# Designing a minibinder for DksA

The target is the RNA polymerase-binding transcription factor DksA, from Myxococcia.

Target sequence: MNVRETERFRRILAAQLETLVGQGERAVHEMADAEGGGEVAIPDPNDRATAEERRNWALRLRDRDRRLLGKVQAALARLDAGTFGTCTSCGAPISAARLRARPVTDLCIACKTEAERVERPR

Starting binder: PSEPRVSREEVRALLEVVEEGIERLVKRGNATLKKIVKRMFGVIKKIADPANDSPDELFVIYYLLQYLLDIIEVVASQ

Every structure and binding outcome here is predicted, and none has been measured.

## Candidate 1

The Pro50→Arg/Asp56→Arg/Glu73→Arg variant is predicted to bind more avidly than the starting design. On the binder's third helix, Arg56 trades aspartate's contact with target Ala51 for a hydrogen bond to Asn56 and packing against Arg55, despite their like charges. Binder positions 50 and 73 hardly engage the target before or after. No mutation can be credited alone, and all three enter the baseline.

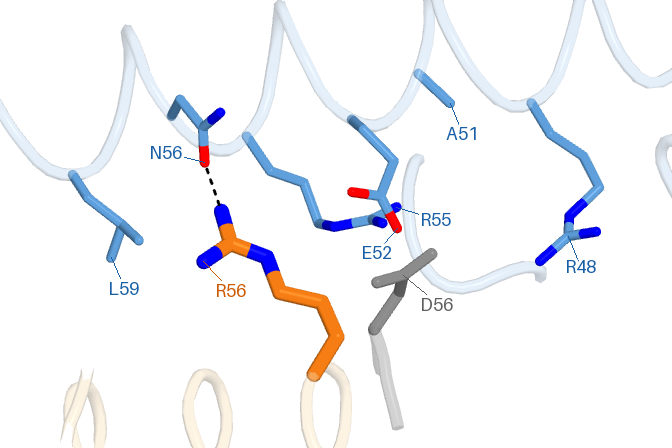
Asp56→Arg near target Ala51, Arg55 and Asn56, with the old side chain gray, the new one orange and target residues blue. Dashes in these pictures mark polar contacts in a single prediction; the text follows the consensus of the predictions, so the two can differ.

## Candidate 2

Given Val43→Ile/Leu64→Val/Tyr67→His, the binder is expected to bind far worse. In the baseline, Val43 rests on target Val28, Leu64 on Met31, and Tyr67 on Gly24, Arg62 and Arg66. Shrinking the latter two binder residues might leave gaps, but the variant cannot be placed reliably, so the cause is uncertain.

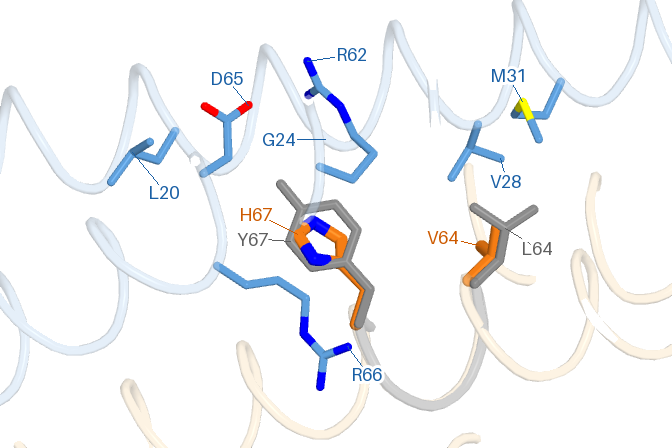
Tyr67→His and Leu64→Val, laid onto the earlier pose near target Gly24, Met31 and Arg62.

## Candidate 3

For the Leu33→Phe/Asp70→Tyr variant, predicted binding deteriorates sharply. In the binder's second helix, Phe33 keeps leucine's partners, target Leu17, Glu18 and Val21. Tyr70 lies against target Arg66 and Leu69 but cannot replace aspartate's salt bridge to Arg66. Either the lost charge pair or the added bulk could be responsible.

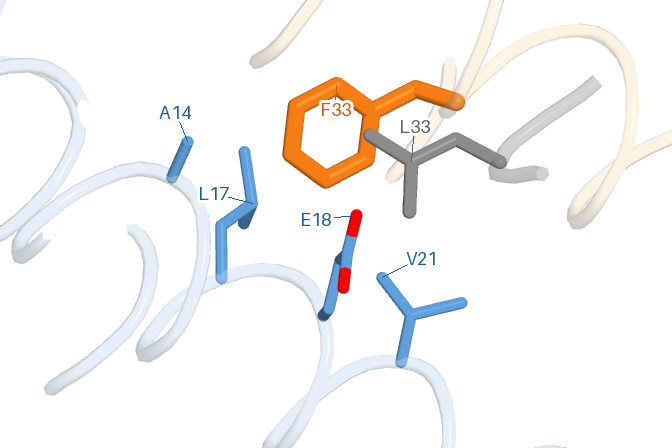
Leu33→Phe beside target Leu17, Glu18 and Val21.

## Candidate 4

Phe59→Tyr/Ser77→Thr is predicted to leave the binder about as potent as the baseline. Either ring at position 59 only grazes target Leu59, and Thr77 loses serine's faint contact with target Gln73. Such marginal contacts seem to matter little, and neither mutation is kept.

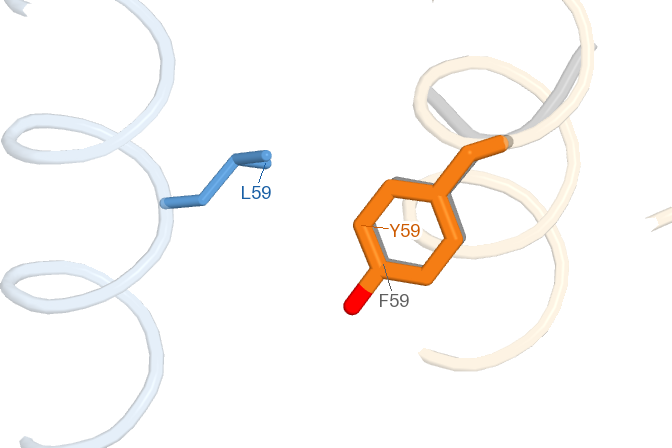
Phe59→Tyr next to target Leu59.

## Candidate 5

The Ile44→Phe/Arg50→Glu variant is expected to bind less avidly than the baseline. Phe44 meets target Val28 as isoleucine did, and position 50 still has no lasting partner. The binder shifts, however, gaining salt bridges to target Arg54 and Arg55 while its Ile47 leaves target Ala32. The larger ring may force this move, though the contacts don't settle it.

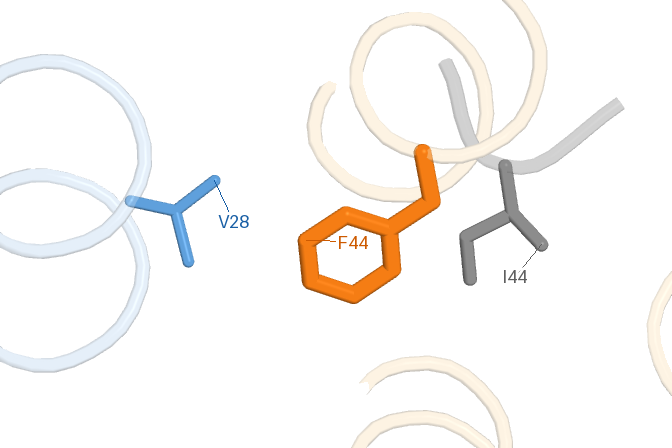
Ile44→Phe against target Val28.

## Candidate 6

With Val60→Leu/Gln78→Leu, the binder is predicted to bind better. Position 60 moves from the target's charged Glu35 to its nonpolar Met31. At the binder's C-terminus, glutamine reached only target Leu17, whereas Leu78 also covers Ala14 and Leu76. Both leucines plausibly bury more hydrophobic surface, and both join the baseline.

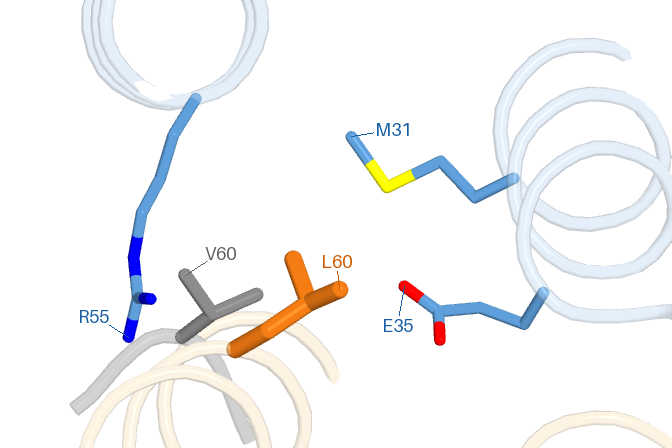
Val60→Leu among target Met31, Glu35 and Arg55.

## Candidate 7

For the Arg39→Glu/Gln66→Tyr variant, computed binding falls steeply. The binder's Arg39 forms a salt bridge with target Glu25, and glutamate turns that attraction into a meeting of like charges. Tyr66 also gives up glutamine's contact with target Arg62. The charge reversal is the natural suspect, though it is not tested alone.

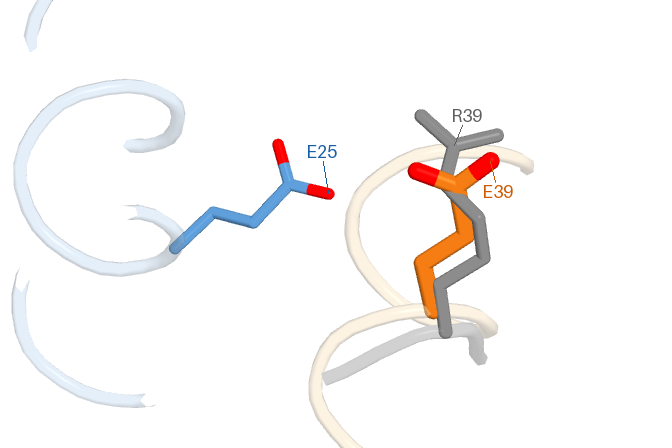
Arg39→Glu facing target Glu25.

## Candidate 8

Thr32→Asn/Arg50→Tyr yields a binder roughly equal to the baseline in predicted potency. Asn32 keeps threonine's contact with target Glu18 and adds a hydrogen bond, perhaps worth little when water can supply the same. Tyr50 loses arginine's fleeting touch on target Gly36. The baseline stays.

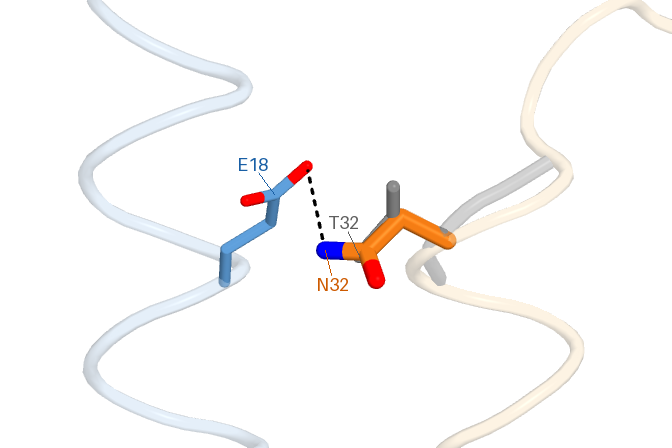
Thr32→Asn beside target Glu18.

## Candidate 9

The Thr32→His/Leu60→Glu/Gln66→Ser variant is predicted to bind about as well as the baseline. His32 loosens the contact with target Glu18. Glu60 stays on target Met31 and forms a salt bridge with Arg55, but sits near the like-charged Glu35. Ser66 swaps packing on target Arg62 for hydrogen bonding to Arg66. Gains and losses may cancel, and nothing carries forward.

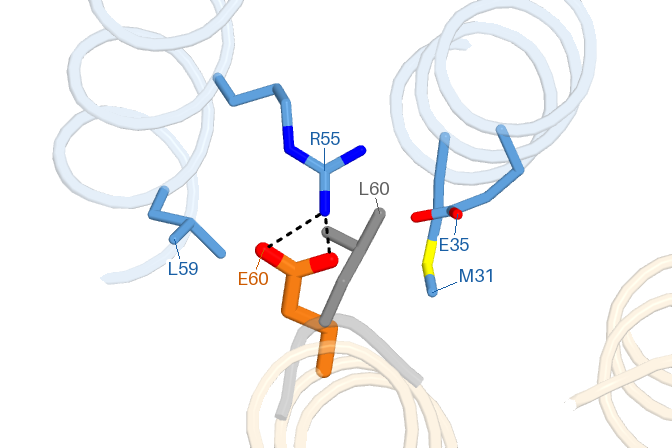
Leu60→Glu among target Met31, Glu35 and Arg55.

## Candidate 10

If the binder is given Tyr63→Ala/Val74→Ala, its binding is expected to change little. Tyr63 lies along target Ala58, Leu59 and Arg62 and hydrogen-bonds there, while alanine keeps only packing on Arg62. Val74 touches target Leu17, Leu69, Val72 and Gln73, while alanine reaches just Leu17. New contacts from binder Leu64 and Ser77 may compensate. The baseline holds.

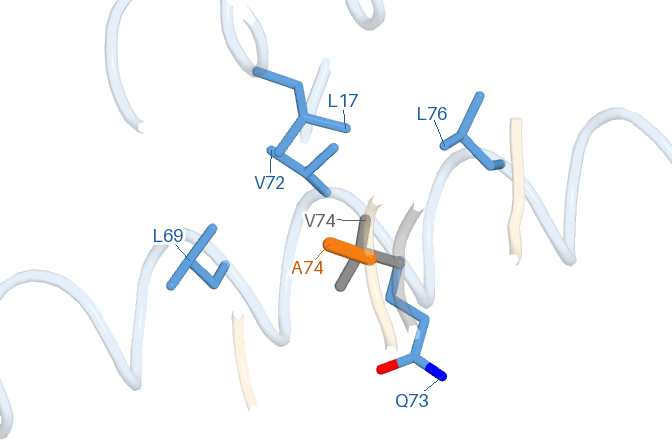
Val74→Ala near target Leu17, Leu69, Val72 and Gln73.

## Candidate 11

For the Tyr63→Ser/Val74→Ala variant, modelled binding stays much the same. Ser63 merely brushes target Leu59 and Arg62, and Ala74 retains target Leu17 and Leu69. Again, neither the tyrosine nor the valine appears essential, but trimming them offers no gain, so both remain.

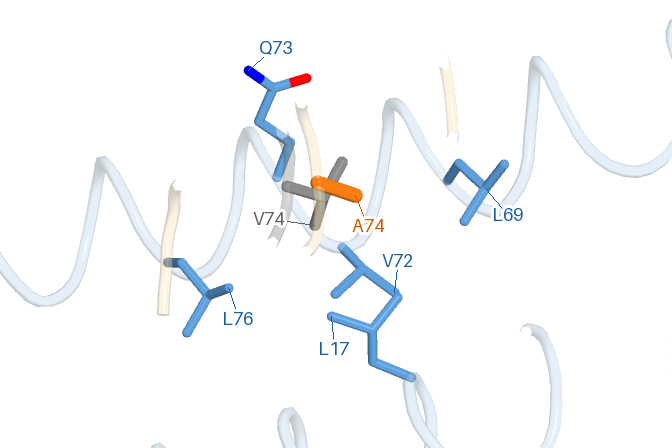
Val74→Ala with target Leu17, Leu69 and their neighbors.

## Candidate 12

Asn52→Val/Arg73→Gln leaves predicted potency essentially unchanged. Binder loop residue 52 loses a glancing contact with target Glu39, and position 73 skims target Gln73 either way. Both seem too peripheral to matter much, and neither mutation is adopted.

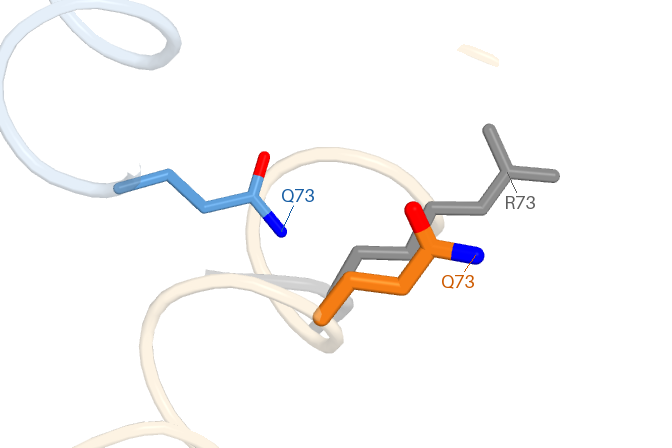
Binder Arg73→Gln near target Gln73.

## Candidate 13

The Phe59→Leu/Tyr63→Phe variant is expected to bind more avidly than the baseline. Binder Leu59 keeps the contact with target Arg55. Phe63 sheds tyrosine's hydrogen bonds and its contact with target Arg62, settling on Arg55, Ala58 and Leu59, a largely carbon-rich surface that may suit a ring without a hydroxyl. Binder Glu57 also gains a salt bridge to target Arg54. The pair enters the baseline.

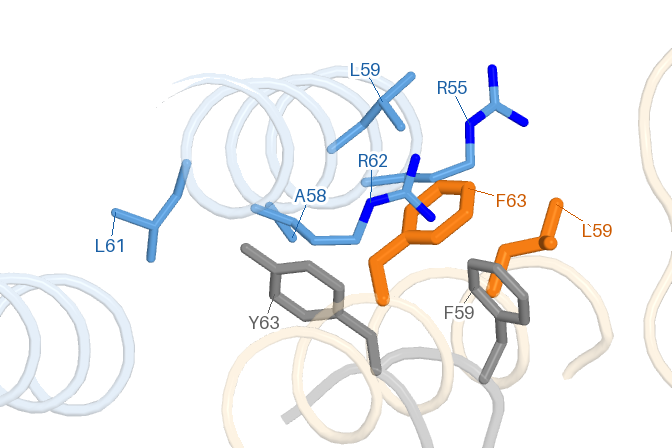
Tyr63→Phe and Phe59→Leu against target Arg55, Ala58 and Leu59.

## Candidate 14

Given Arg39→Tyr/Leu64→Asn/Leu78→Trp, the binder is predicted to bind worse. Tyr39 hydrogen-bonds to target His29 but forfeits the Glu25 salt bridge. Position 64 leaves target Ala58 and brings polar asparagine against Val28, Met31 and Arg62. Trp78 keeps target Ala14 and Leu76 but loses Leu17. Any of these could contribute.

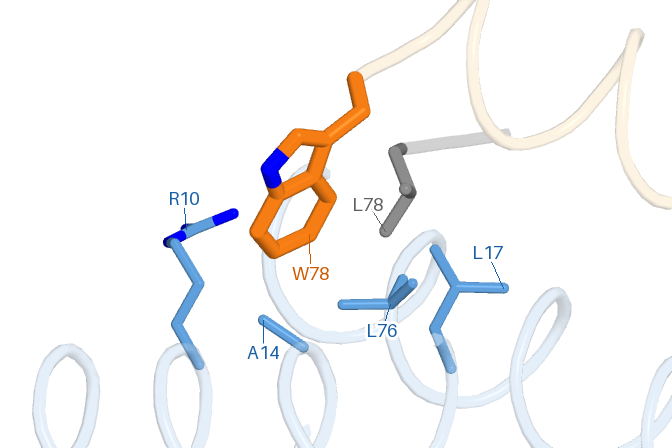
Leu78→Trp near target Ala14, Leu17 and Leu76.

## Candidate 15

For the Val43→Gln/Leu78→Lys variant, computed binding deteriorates markedly. Gln43 holds target Val28 but loses His29. Lys78 abandons target Ala14, Leu17 and Leu76, scarcely reaching Asp80, and the binder shifts. A charged side chain presumably suits that hydrophobic patch poorly, though the glutamine may share the blame.

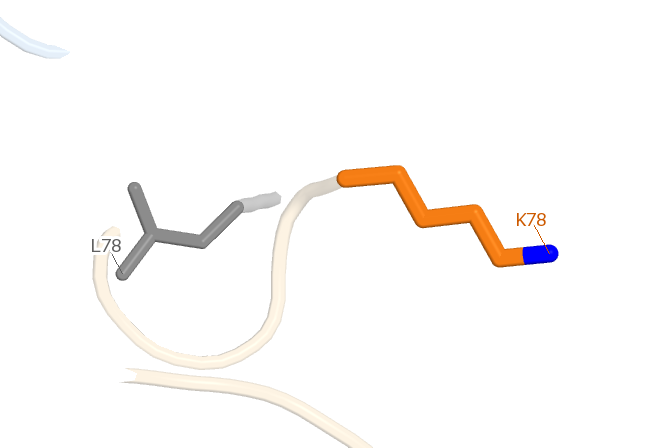
Leu78→Lys, with the old binder laid onto the new pose and no target residue near enough to draw.

## Candidate 16

Leu33→Phe/Leu60→Val/Val74→Ala is expected to render the binder less potent than the baseline. Phe33 again keeps leucine's partners, Val60 moves from target Arg54 and Arg55 to Met31 and Leu59, and Ala74 loses target Leu69 and Val72. Binder Ile36 and Arg39 also stop packing on target Glu25. Since Ala74 was tolerated earlier, suspicion leans toward the other two mutations.

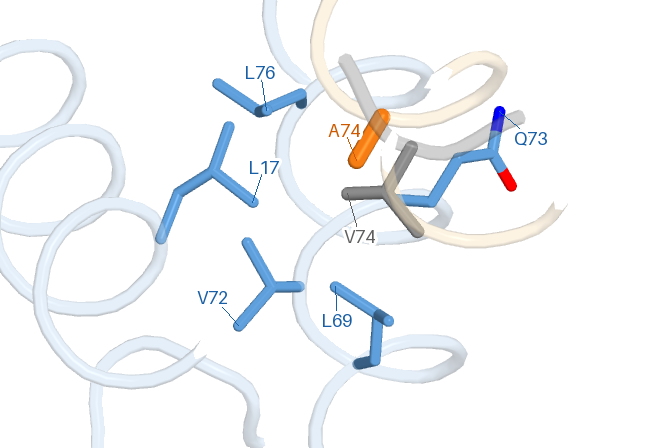
Val74→Ala beside target Leu17, Leu69, Val72 and Gln73.

## What this target wants

The best design is candidate 13, which carries Pro50→Arg/Asp56→Arg/Phe59→Leu/Val60→Leu/Tyr63→Phe/Glu73→Arg/Gln78→Leu. It has a confidently modelled interface and is predicted to bind far better than the start.

Final binder: PSEPRVSREEVRALLEVVEEGIERLVKRGNATLKKIVKRMFGVIKKIADRANDSPRELLLIYFLLQYLLDIIRVVASL

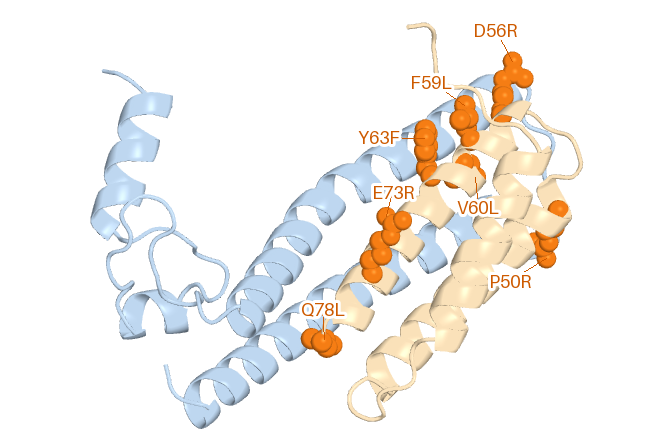
The final complex, with the target pale blue, the binder pale orange and the side chains that differ from the start as orange spheres.

The predictions favor medium-sized hydrophobic side chains along the target's Ala14, Leu17, Val21 and Val28, supplied by binder Leu78, Leu33 and Val43. Around target Arg55 and Ala58, they favor binder Leu59, Leu60, Phe63 and Leu64, although positions 60 and 63 tolerate polar residues in some combinations. They also favor keeping binder Tyr67 against target Gly24, Arg62 and Asp65, and preserving the salt bridges from binder Arg39 to target Glu25 and from binder Asp70 to target Arg66.

Because mutations always come in groups, individual verdicts remain inferences. Still, the predictions argue against breaking those charge pairs, placing phenylalanine at binder position 33 or 44, shrinking 64 and 67, or putting lysine or tryptophan at 78. Binder positions 32, 52, 73 and 77 appear more forgiving.